# Designing a minibinder for NADH-quinone oxidoreductase subunit E 2

A tyrosine sits on a loop of our target, offering a ring to lean on and a hydroxyl for hydrogen bonding. The target is NADH-quinone oxidoreductase subunit E 2 from Rhizobium meliloti, and its partner is a 66-residue minibinder. Every structure and outcome here is a computed prediction, unverified by measurement.

Target sequence: MTMREEIEAAAARYPDRRSAIMPALMIAQKEHGHLPGPVLEEVAQILGVERVWVYELATFYTLFHTEPIGRFHLQLCDNVSCMLCGSEALLTHLETTLGIRKGETTPDGAFTLSTVECLGACEMAPVMQVGDDYHGNLDAARLDALLESFRAAERVTSVERAAAAPGE

Starting binder: SKARRIYRLGMRYLKSKEARKELIKFYQKNKKKFKNRKKLLKELKEILEPYKDEPIVEFLIYKIEN

Co-folded model of the target and the binder:
Amino acid sequence: MTMREEIEAAAARYPDRRSAIMPALMIAQKEHGHLPGPVLEEVAQILGVERVWVYELATFYTLFHTEPIGRFHLQLCDNVSCMLCGSEALLTHLETTLGIRKGETTPDGAFTLSTVECLGACEMAPVMQVGDDYHGNLDAARLDALLESFRAAERVTSVERAAAAPGE
Amino acid sequence: SKARRIYRLGMRYLKSKEARKELIKFYQKNKKKFKNRKKLLKELKEILEPYKDEPIVEFLIYKIEN
């Protein structure tokens, strides 16, 4: 199903095309990894809405990324509850292990590291969100295991693509 | 659960401080009972409805309804 087809299908569920900008941007970001200007213009064109409405929404919520981000966006909770459970040390561990500071992306494009004041999951503290998944009760060893699992998943996917499309 | 996902998206991204405070009250009231999805979704919709002019609120209400 193409991005256009997904956006049209999602738009049909909402009362008007302007209301569908939110789900359309979510679909586009999932497809492209982020929302550069050409993608925002394509969303506006597909929906038949004002370009400025799409740009305003894409810059209003931190949900949307108009700059490139890593394939795994690590969003570590840094609220008071998580800090009391040791999230500051976990942030330092991630920065050291990945060789980046918060807000940065690893040179290979795999990981972007961010902090978030509230994930709505304080019962799991310390907690980190990656994609739609929440990873709680974290410590340095569990973080290392998670990072390796993400890299292993990429290796499997790359092998599967090479096998499925032999040759060029 | 769906109710928990709606709550978490609201807490992460809502701009309205008033709406966020209502979600916190909702969570504290219901944190032991997230398995009663239909009742919780109805309560979430009622909490969010006054804030529907914020785009993410409108989106969350349609996710509840669908």
């Amino acid at each position: 199903m193409t991005m256009r087809e997904e956006i049209e299908a999602a738009a049909a569920r909402y009362p008007d095309r302007r209301s569908a900008i939110m789900p359309a941007l979510m679909i586009a970001q999932k497809e492209h990894g982020h929302l550069p200007g050409p993608v925002l213009e394509e969303v506006a064109q597909i929906l038949g809405v004002e370009r400025v409405w799409v740009y305003e929404l894409a810059t209003f919520y931190t949900l949307f990324h108009t700059e490139p981000i890593g394939r795994f966006h690590l969003q570590l909770c840094d609220n008071v509850s998580c800090m009391l459970c040791g999230s500051e040390a976990l942030l330092t561990h991630l920065e050291t292990t990945l060789g980046i500071r918060k807000g940065e992306t690893t040179p290979d494009g795999a990981f972007t590291l961010s902090t978030v004041e509230c994930l709505g999951a304080c019962e799991m503290a310390p907690v980190m969100q990656v994609g739609d998944d929440y990873h709680g009760n974290l410590d340095a060893a569990r973080l290392d295991a998670l990072l390796e699992s993400f890299r292993a998943a990429e290796r499997v996917t790359s092998v599967e693509r090479a096998a499925a499309a032999p040759g060029e | 659960s769906k109710a928990r996902r709606i709550y978490r998206l609201g807490m992460r991204y809502l701009k309205s401080k008033e709406a966020r405070k209502e979600l916190i009250k909702f969570y504290q009231k219901n944190k032991k009972k997230f398995k009663n999805r239909k009742k919780l979704l109805k309560e979430l919709k009622e909490i969010l409805e006054p804030y529907k002019d914020e785009p993410i609120v409108e989106f969350l209400i349609y996710k509840i309804e669908n």

That tyrosine is the target's Tyr61, which meets binder Lys15, Glu54 and Ile56. The binder's fourth helix covers a hydrophobic patch around target Met22, while its first helix follows the target from Val116 to Glu123. Each candidate carries mutations in the parent sequence, meaning the best binder so far.

## Around the target's tyrosine loop

Problem: How would you rate phenylalanine in place of Tyr13, with isoleucine in place of Glu54, as a change to binding?

Solution: Harmful, most likely, by prediction. Tyr13 rests against target Thr62 and Leu63, whereas phenylalanine keeps only Leu63. Isoleucine cannot supply Glu54's hydrogen bond to target Tyr61, and binder Lys15 also lets go of target Phe60 and Tyr61. Polar groups may help seat this region, though we cannot separate the mutations.

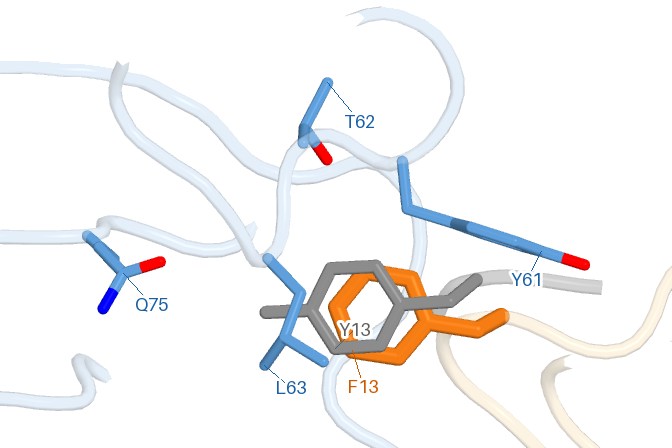
Phenylalanine in place of Tyr13, with the old side chain gray, the new one orange, and target Tyr61, Thr62, Leu63 and Gln75 blue. Each close-up shows one of several predicted models, with close polar atoms joined by dashes; the text counts only contacts that most of the models share.

Problem: Does binding rise with glutamate in place of Arg8, tryptophan in place of both Tyr13 and Pro55, and isoleucine in place of Lys15?

Solution: No, predicted binding falls sharply, and no reliable arrangement emerges. Arg8 forms a salt bridge with target Glu123, which glutamate could repel. Compact Pro55 fits against target Met22 and Leu57, where tryptophan may lack room. Any of the four mutations could contribute.

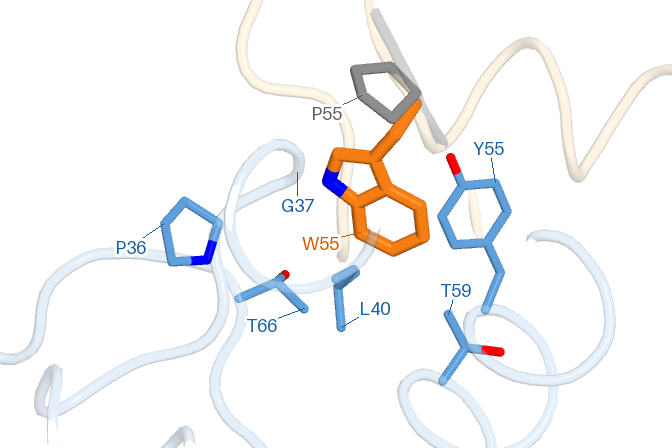
Tryptophan in place of Pro55, parent overlaid on candidate, with target Pro36, Leu40, Tyr55 and Thr59.

Problem: With isoleucine in place of Leu14, asparagine in place of Ser16, tyrosine in place of Phe34 and glutamate in place of Arg37, is the complex more or less stable?

Solution: Probably less stable, in the model. None of these positions touches the target consistently, before or after. Yet binder Arg4 and Arg8 lose their salt bridges to target Glu123, and Lys15 loses its hydrogen bond to target Phe60, suggesting an indirect effect.

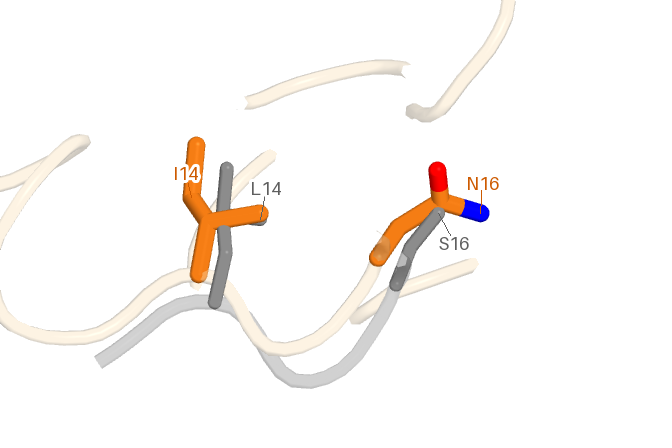
Isoleucine in place of Leu14 and asparagine in place of Ser16, with no target residue near enough to draw.

## The binder's first and fourth helices

Problem: What does arginine in place of Tyr7 do to the interaction?

Solution: It tightens the predicted interaction, and this candidate becomes the parent sequence. The tyrosine lies against target Gly120, which arginine only grazes. Binder Arg4 and Arg8 also lose their salt bridges to target Glu123. A positive charge might suit this acidic neighbourhood, but the contacts do not explain the gain.

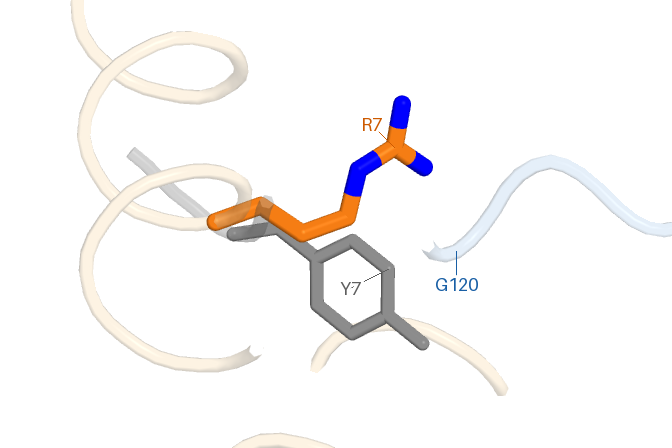
Arginine in place of Tyr7, beside target Gly120.

Problem: What would you expect from tyrosine in place of Phe59?

Solution: Expect much weaker binding. Phe59 nestles against target Met22, Pro23 and Met26, and with tyrosine the binder has no dependable placement. Burying a hydroxyl among nonpolar groups can be costly, which may be the difficulty in this particular parent sequence.

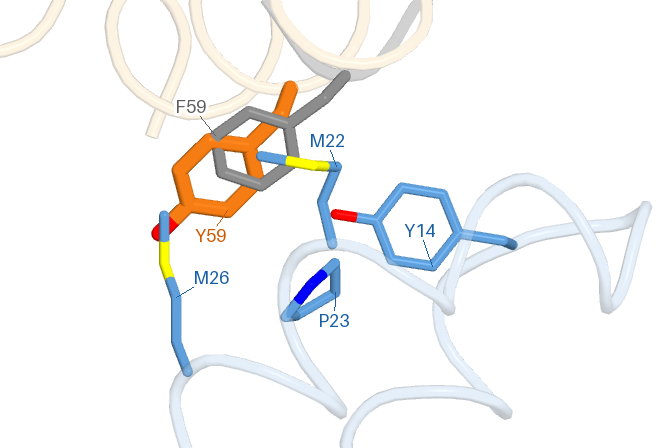
Tyrosine in place of Phe59, with target Tyr14, Met22, Pro23 and Met26.

Problem: How would you rate lysine in place of Arg12, alanine in place of Leu14, and glutamate in place of both Lys39 and Ile47?

Solution: Very harmful, by prediction, leaving the complex poorly defined. Of these, only Arg12 steadily engages the target, hydrogen bonding to its Gln75 and Gln129. Lysine may not reproduce those bonds, but trading hydrophobic Ile47 for a charge could equally disturb the binder's fold.

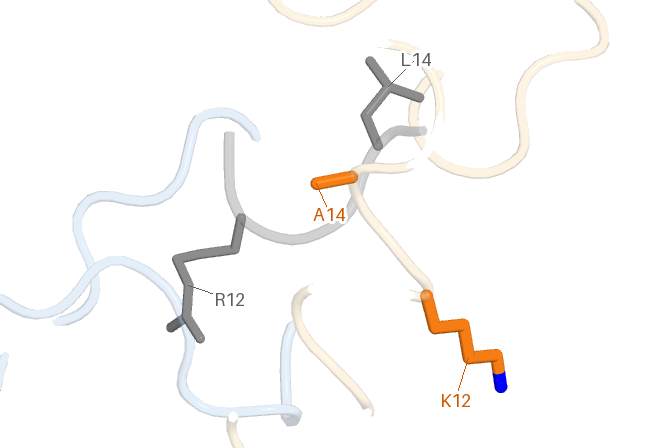
Lysine in place of Arg12 and alanine in place of Leu14, parent overlaid on candidate, with no target residue drawn.

Problem: Does binding rise with methionine in place of Arg12 and leucine in place of Glu58?

Solution: No, computed binding drops steeply, and the new contacts are uncertain. Arg12 hydrogen bonds to target Gln75 and Gln129, and Glu58 to target Ser19. Greasy replacements plausibly leave those polar partners unsatisfied, though neither mutation is tested alone.

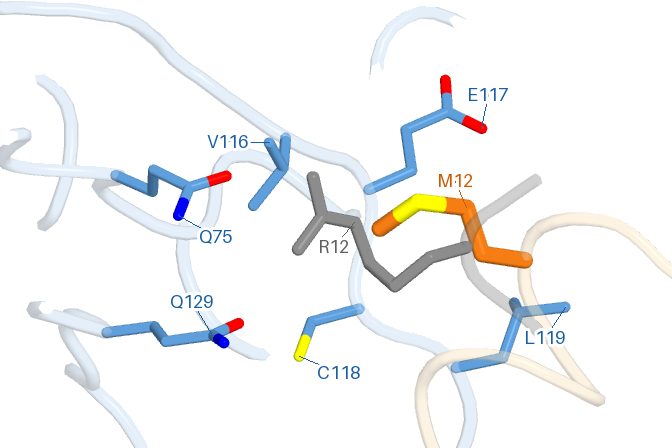
Methionine in place of Arg12, with target Gln75, Val116, Leu119 and Gln129.

Problem: If valine goes in place of Arg7 and leucine in place of Lys15, is the complex more or less stable?

Solution: Less stable, as modelled. Valine has no lasting contact with the target. Leucine still lies against target Phe60 and Tyr61, but lacks the amino group with which lysine bonds to the Phe60 backbone. New packing by binder Ile24 against target Leu119 and Gly120 apparently does not compensate.

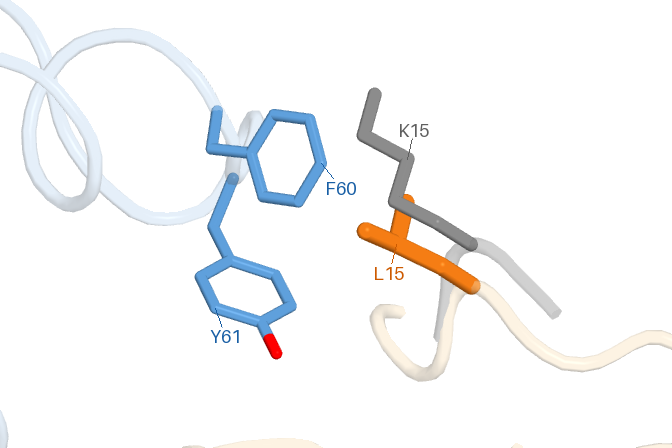
Leucine in place of Lys15, with target Phe60 and Tyr61.

## The binder's tail and the target's glutamines

Problem: What does glutamine in place of Asn66 do to the interaction?

Solution: Nothing notable; the predicted interaction holds. Glutamine carries the same amide one carbon farther out, and both residues merely brush target Arg13. The parent sequence stays as it is.

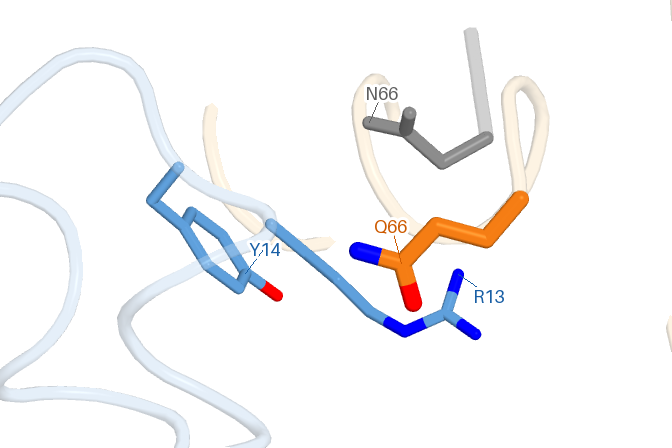
Glutamine in place of Asn66, with target Arg13 and Tyr14.

Problem: What would you expect from glutamine in place of Arg12 and phenylalanine in place of Lys31?

Solution: Expect weaker binding. Glutamine keeps the hydrogen bond to target Gln75 and the packing against Val116, but gives up target Gln129 and Leu119. Binder Arg8 picks up Gln129 and a salt bridge to target Asp132. The new Phe31 presses against target Glu123, perhaps an awkward meeting of nonpolar ring and charge.

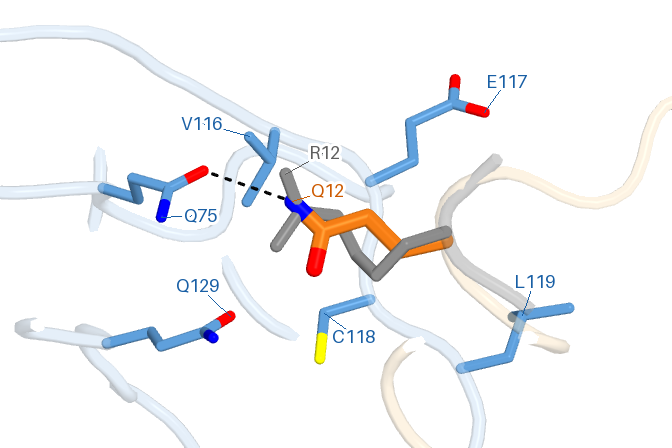
Glutamine in place of Arg12, with target Gln75, Val116, Leu119 and Gln129.

Problem: How would you rate glutamine in place of both Arg12 and Asn66?

Solution: Beneficial, by prediction, and both mutations enter the parent sequence. Gln12 bonds to target Gln75 and rests on Leu119, Gln66 settles against target Arg13, and binder Arg7 closes onto target Gly120. Since Gln66 alone is neutral, Gln12 seems to help, at least in its company. That also casts suspicion on Phe31 in the previous candidate.

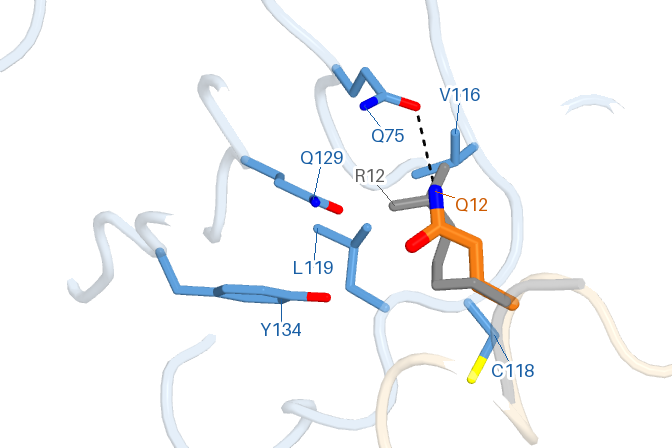
Glutamine in place of Arg12, with target Gln75, Val116, Leu119, Gln129 and Tyr134.

## The binder's aromatic contacts

Problem: Does binding rise with threonine in place of Met11, arginine in place of Gln28, leucine in place of Ile56 and tyrosine in place of Phe59?

Solution: Yes, predicted binding rises slightly, and all four are carried forward. Position 11 trades packing against target Gly120 for a light touch on Leu119, and Arg28 just reaches target Cys122. Leu56 preserves the contacts with target Met22 and Tyr61, while Tyr59 covers the same patch as phenylalanine. Binder Tyr13 gains a hydrogen bond to target Gln75.

Recall how badly Tyr59 fares alone in an earlier parent sequence. Its effect appears to depend on its surroundings, although the contacts do not show why, and no single mutation earns the credit.

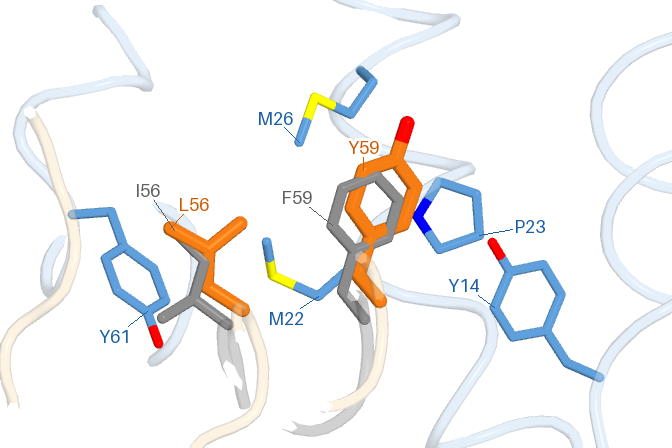
Tyrosine in place of Phe59 and leucine in place of Ile56, with target Tyr14, Met22, Pro23, Met26 and Tyr61.

Problem: If tryptophan goes in place of Tyr13, is the complex more or less stable?

Solution: Far less stable, in the model, with no trustworthy bound position. Tyr13 fits its ring against target Thr62 and Leu63 while hydrogen bonding to target Gln75. Tryptophan is bulkier and lacks the hydroxyl, so it may spoil both roles. Here the loss belongs to one mutation.

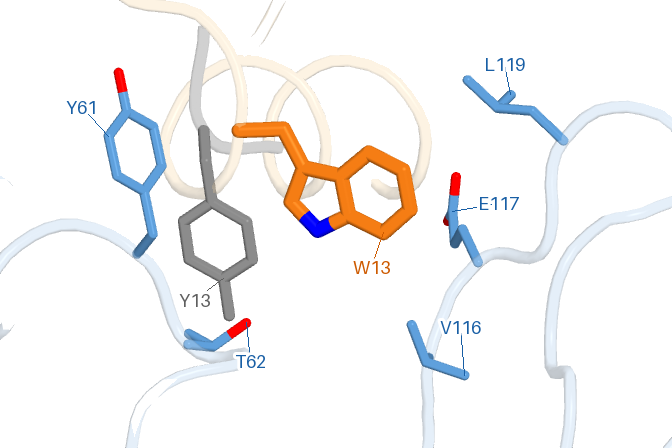
Tryptophan in place of Tyr13, parent overlaid on candidate, with target Tyr61, Thr62, Val116 and Leu119.

Problem: What happens to the interaction with phenylalanine in place of Tyr27, glycine in place of Lys32, serine in place of Asn36 and histidine in place of Tyr62?

Solution: Very little is predicted to change, and the parent sequence stands. The first three positions have no regular contact with the target. The smaller His62 keeps target Tyr14 but releases Pro15. Binder Glu58 loses its bond to target Ser19 while Arg8 gains one to the backbone of target Asp132, so the changes may balance.

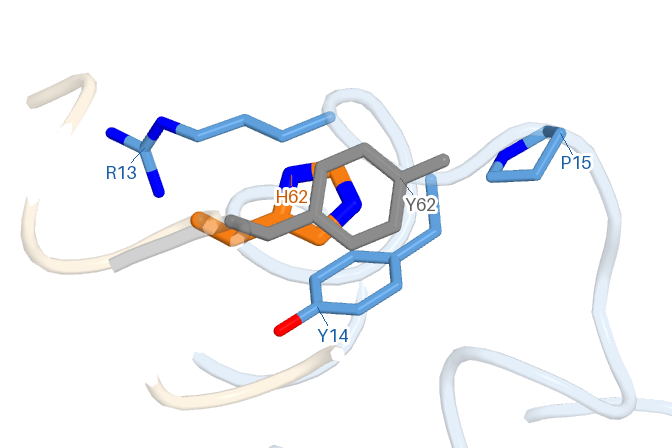
Histidine in place of Tyr62, with target Arg13, Tyr14 and Pro15.

## The methionine patch and its borders

Problem: What would you expect from tyrosine in place of both Leu9 and Pro55, threonine in place of Gln12, and isoleucine in place of Leu56?

Solution: Expect far weaker binding, with no clear docking arrangement. Tyrosines may crowd the places where Leu9 meets target Leu63 and Pro55 meets target Met22 and Leu57. Threonine may fall short of target Gln75. Isoleucine is less suspect, since earlier parent sequences carry it.

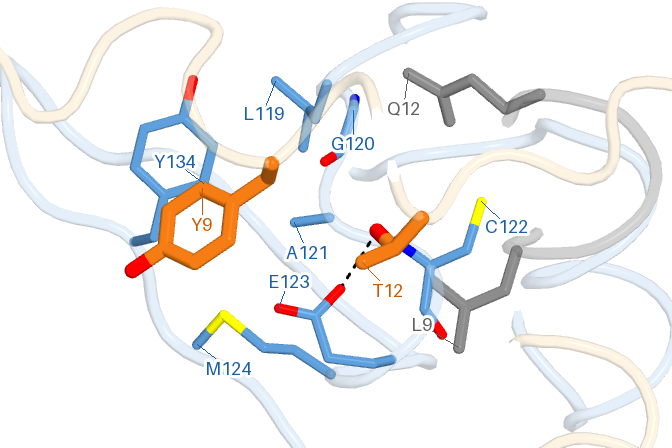
Threonine in place of Gln12 and tyrosine in place of Leu9, parent overlaid on candidate, with target Leu119 through Met124 and Tyr134.

Problem: How would you rate arginine in place of Lys15 with leucine in place of Tyr59?

Solution: Severely harmful, by prediction, and the binder cannot be placed with confidence. Arginine keeps the charge but may not match lysine's fit at the backbone of target Phe60. Leucine lacks the broad ring that spans target Tyr14, Met22, Pro23 and Met26. Either could account for the loss.

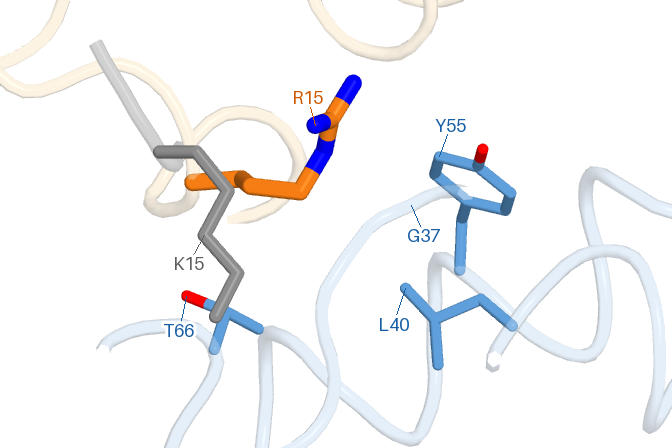
Arginine in place of Lys15, parent overlaid on candidate, with target Gly37, Leu40, Tyr55 and Thr66.

Problem: Does binding rise with methionine in place of Lys15 and glutamate in place of Gln66?

Solution: No, modelled binding falls a long way, leaving no reliable contacts to read. Glutamate looks like a natural partner for target Arg13, but methionine cannot donate lysine's hydrogen bond to target Phe60. Every candidate that replaces Lys15 does worse, which points to that position, though always with other mutations present.

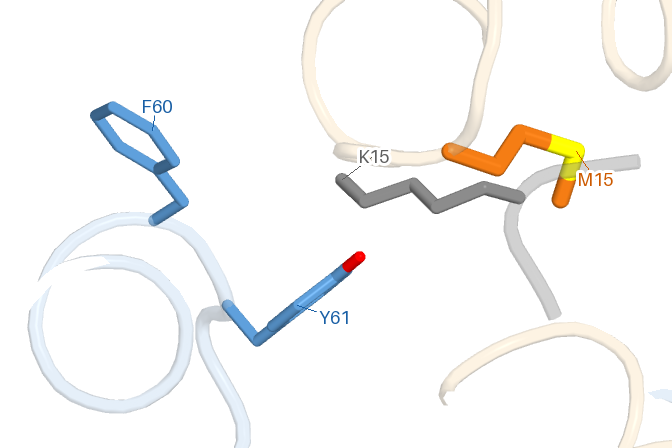
Methionine in place of Lys15, with target Phe60 and Tyr61.

Problem: With aspartate in place of Glu58 and histidine in place of Tyr62, is the complex more or less stable?

Solution: About equally stable, by prediction, so neither mutation is kept. The shorter aspartate loses the hydrogen bond to target Ser19. Histidine leaves target Pro15 but lies against Arg13 and Tyr14 and bonds to the Arg13 backbone, perhaps an even exchange.

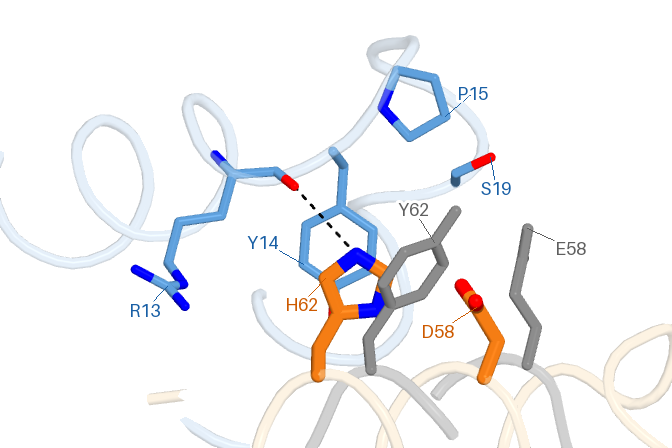
Histidine in place of Tyr62 and aspartate in place of Glu58, with target Arg13, Tyr14, Pro15 and Ser19.

## The whole interface

The best design differs from the start by Arg7, Thr11, Gln12, Arg28, Leu56, Tyr59 and Gln66. Its predicted binding is far better than the starting binder's, with moderate confidence in the interface.

Final binder: SKARRIRRLGTQYLKSKEARKELIKFYRKNKKKFKNRKKLLKELKEILEPYKDEPLVEYLIYKIEQ

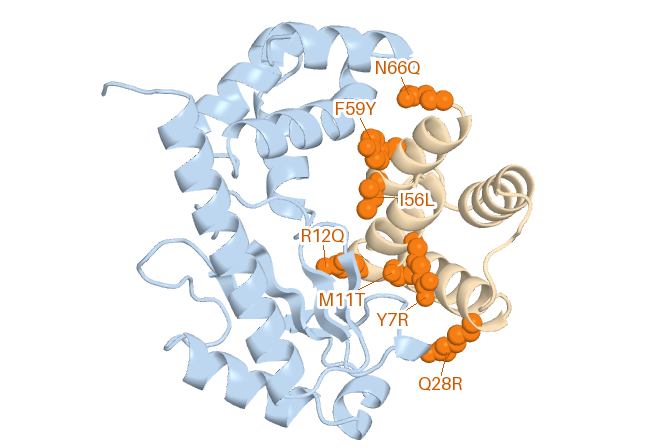
The final complex, with the target pale blue, the binder pale orange, and side chains that differ from the start as orange spheres.

What does this target want? Along the binder's first helix, the predictions favor positive charge facing the target's acids: in the final model, Arg7 pairs with target Glu123 and Arg8 with target Asp132. They favor a side chain at position 12 that can hydrogen bond to target Gln75, as glutamine does, and tyrosine at 13 against target Thr62 and Leu63. Around target Phe60 and Tyr61, they favor keeping binder Lys15 and Glu54, which combine packing with hydrogen bonds.

Over the target's methionine patch, they favor compact proline at binder position 55, a branched hydrophobic residue at 56 and an aromatic ring at 59, with tyrosine acceptable only in some sequences. Positions 58 and 62 appear more forgiving of related side chains, and glutamine at 66 suits target Arg13.

The predictions argue most directly against tryptophan at 13. On the weaker evidence of combined mutations, they also discourage large rings at 55, negative charge at 8, replacing Lys15, and exchanging hydrogen-bonding side chains for purely nonpolar ones.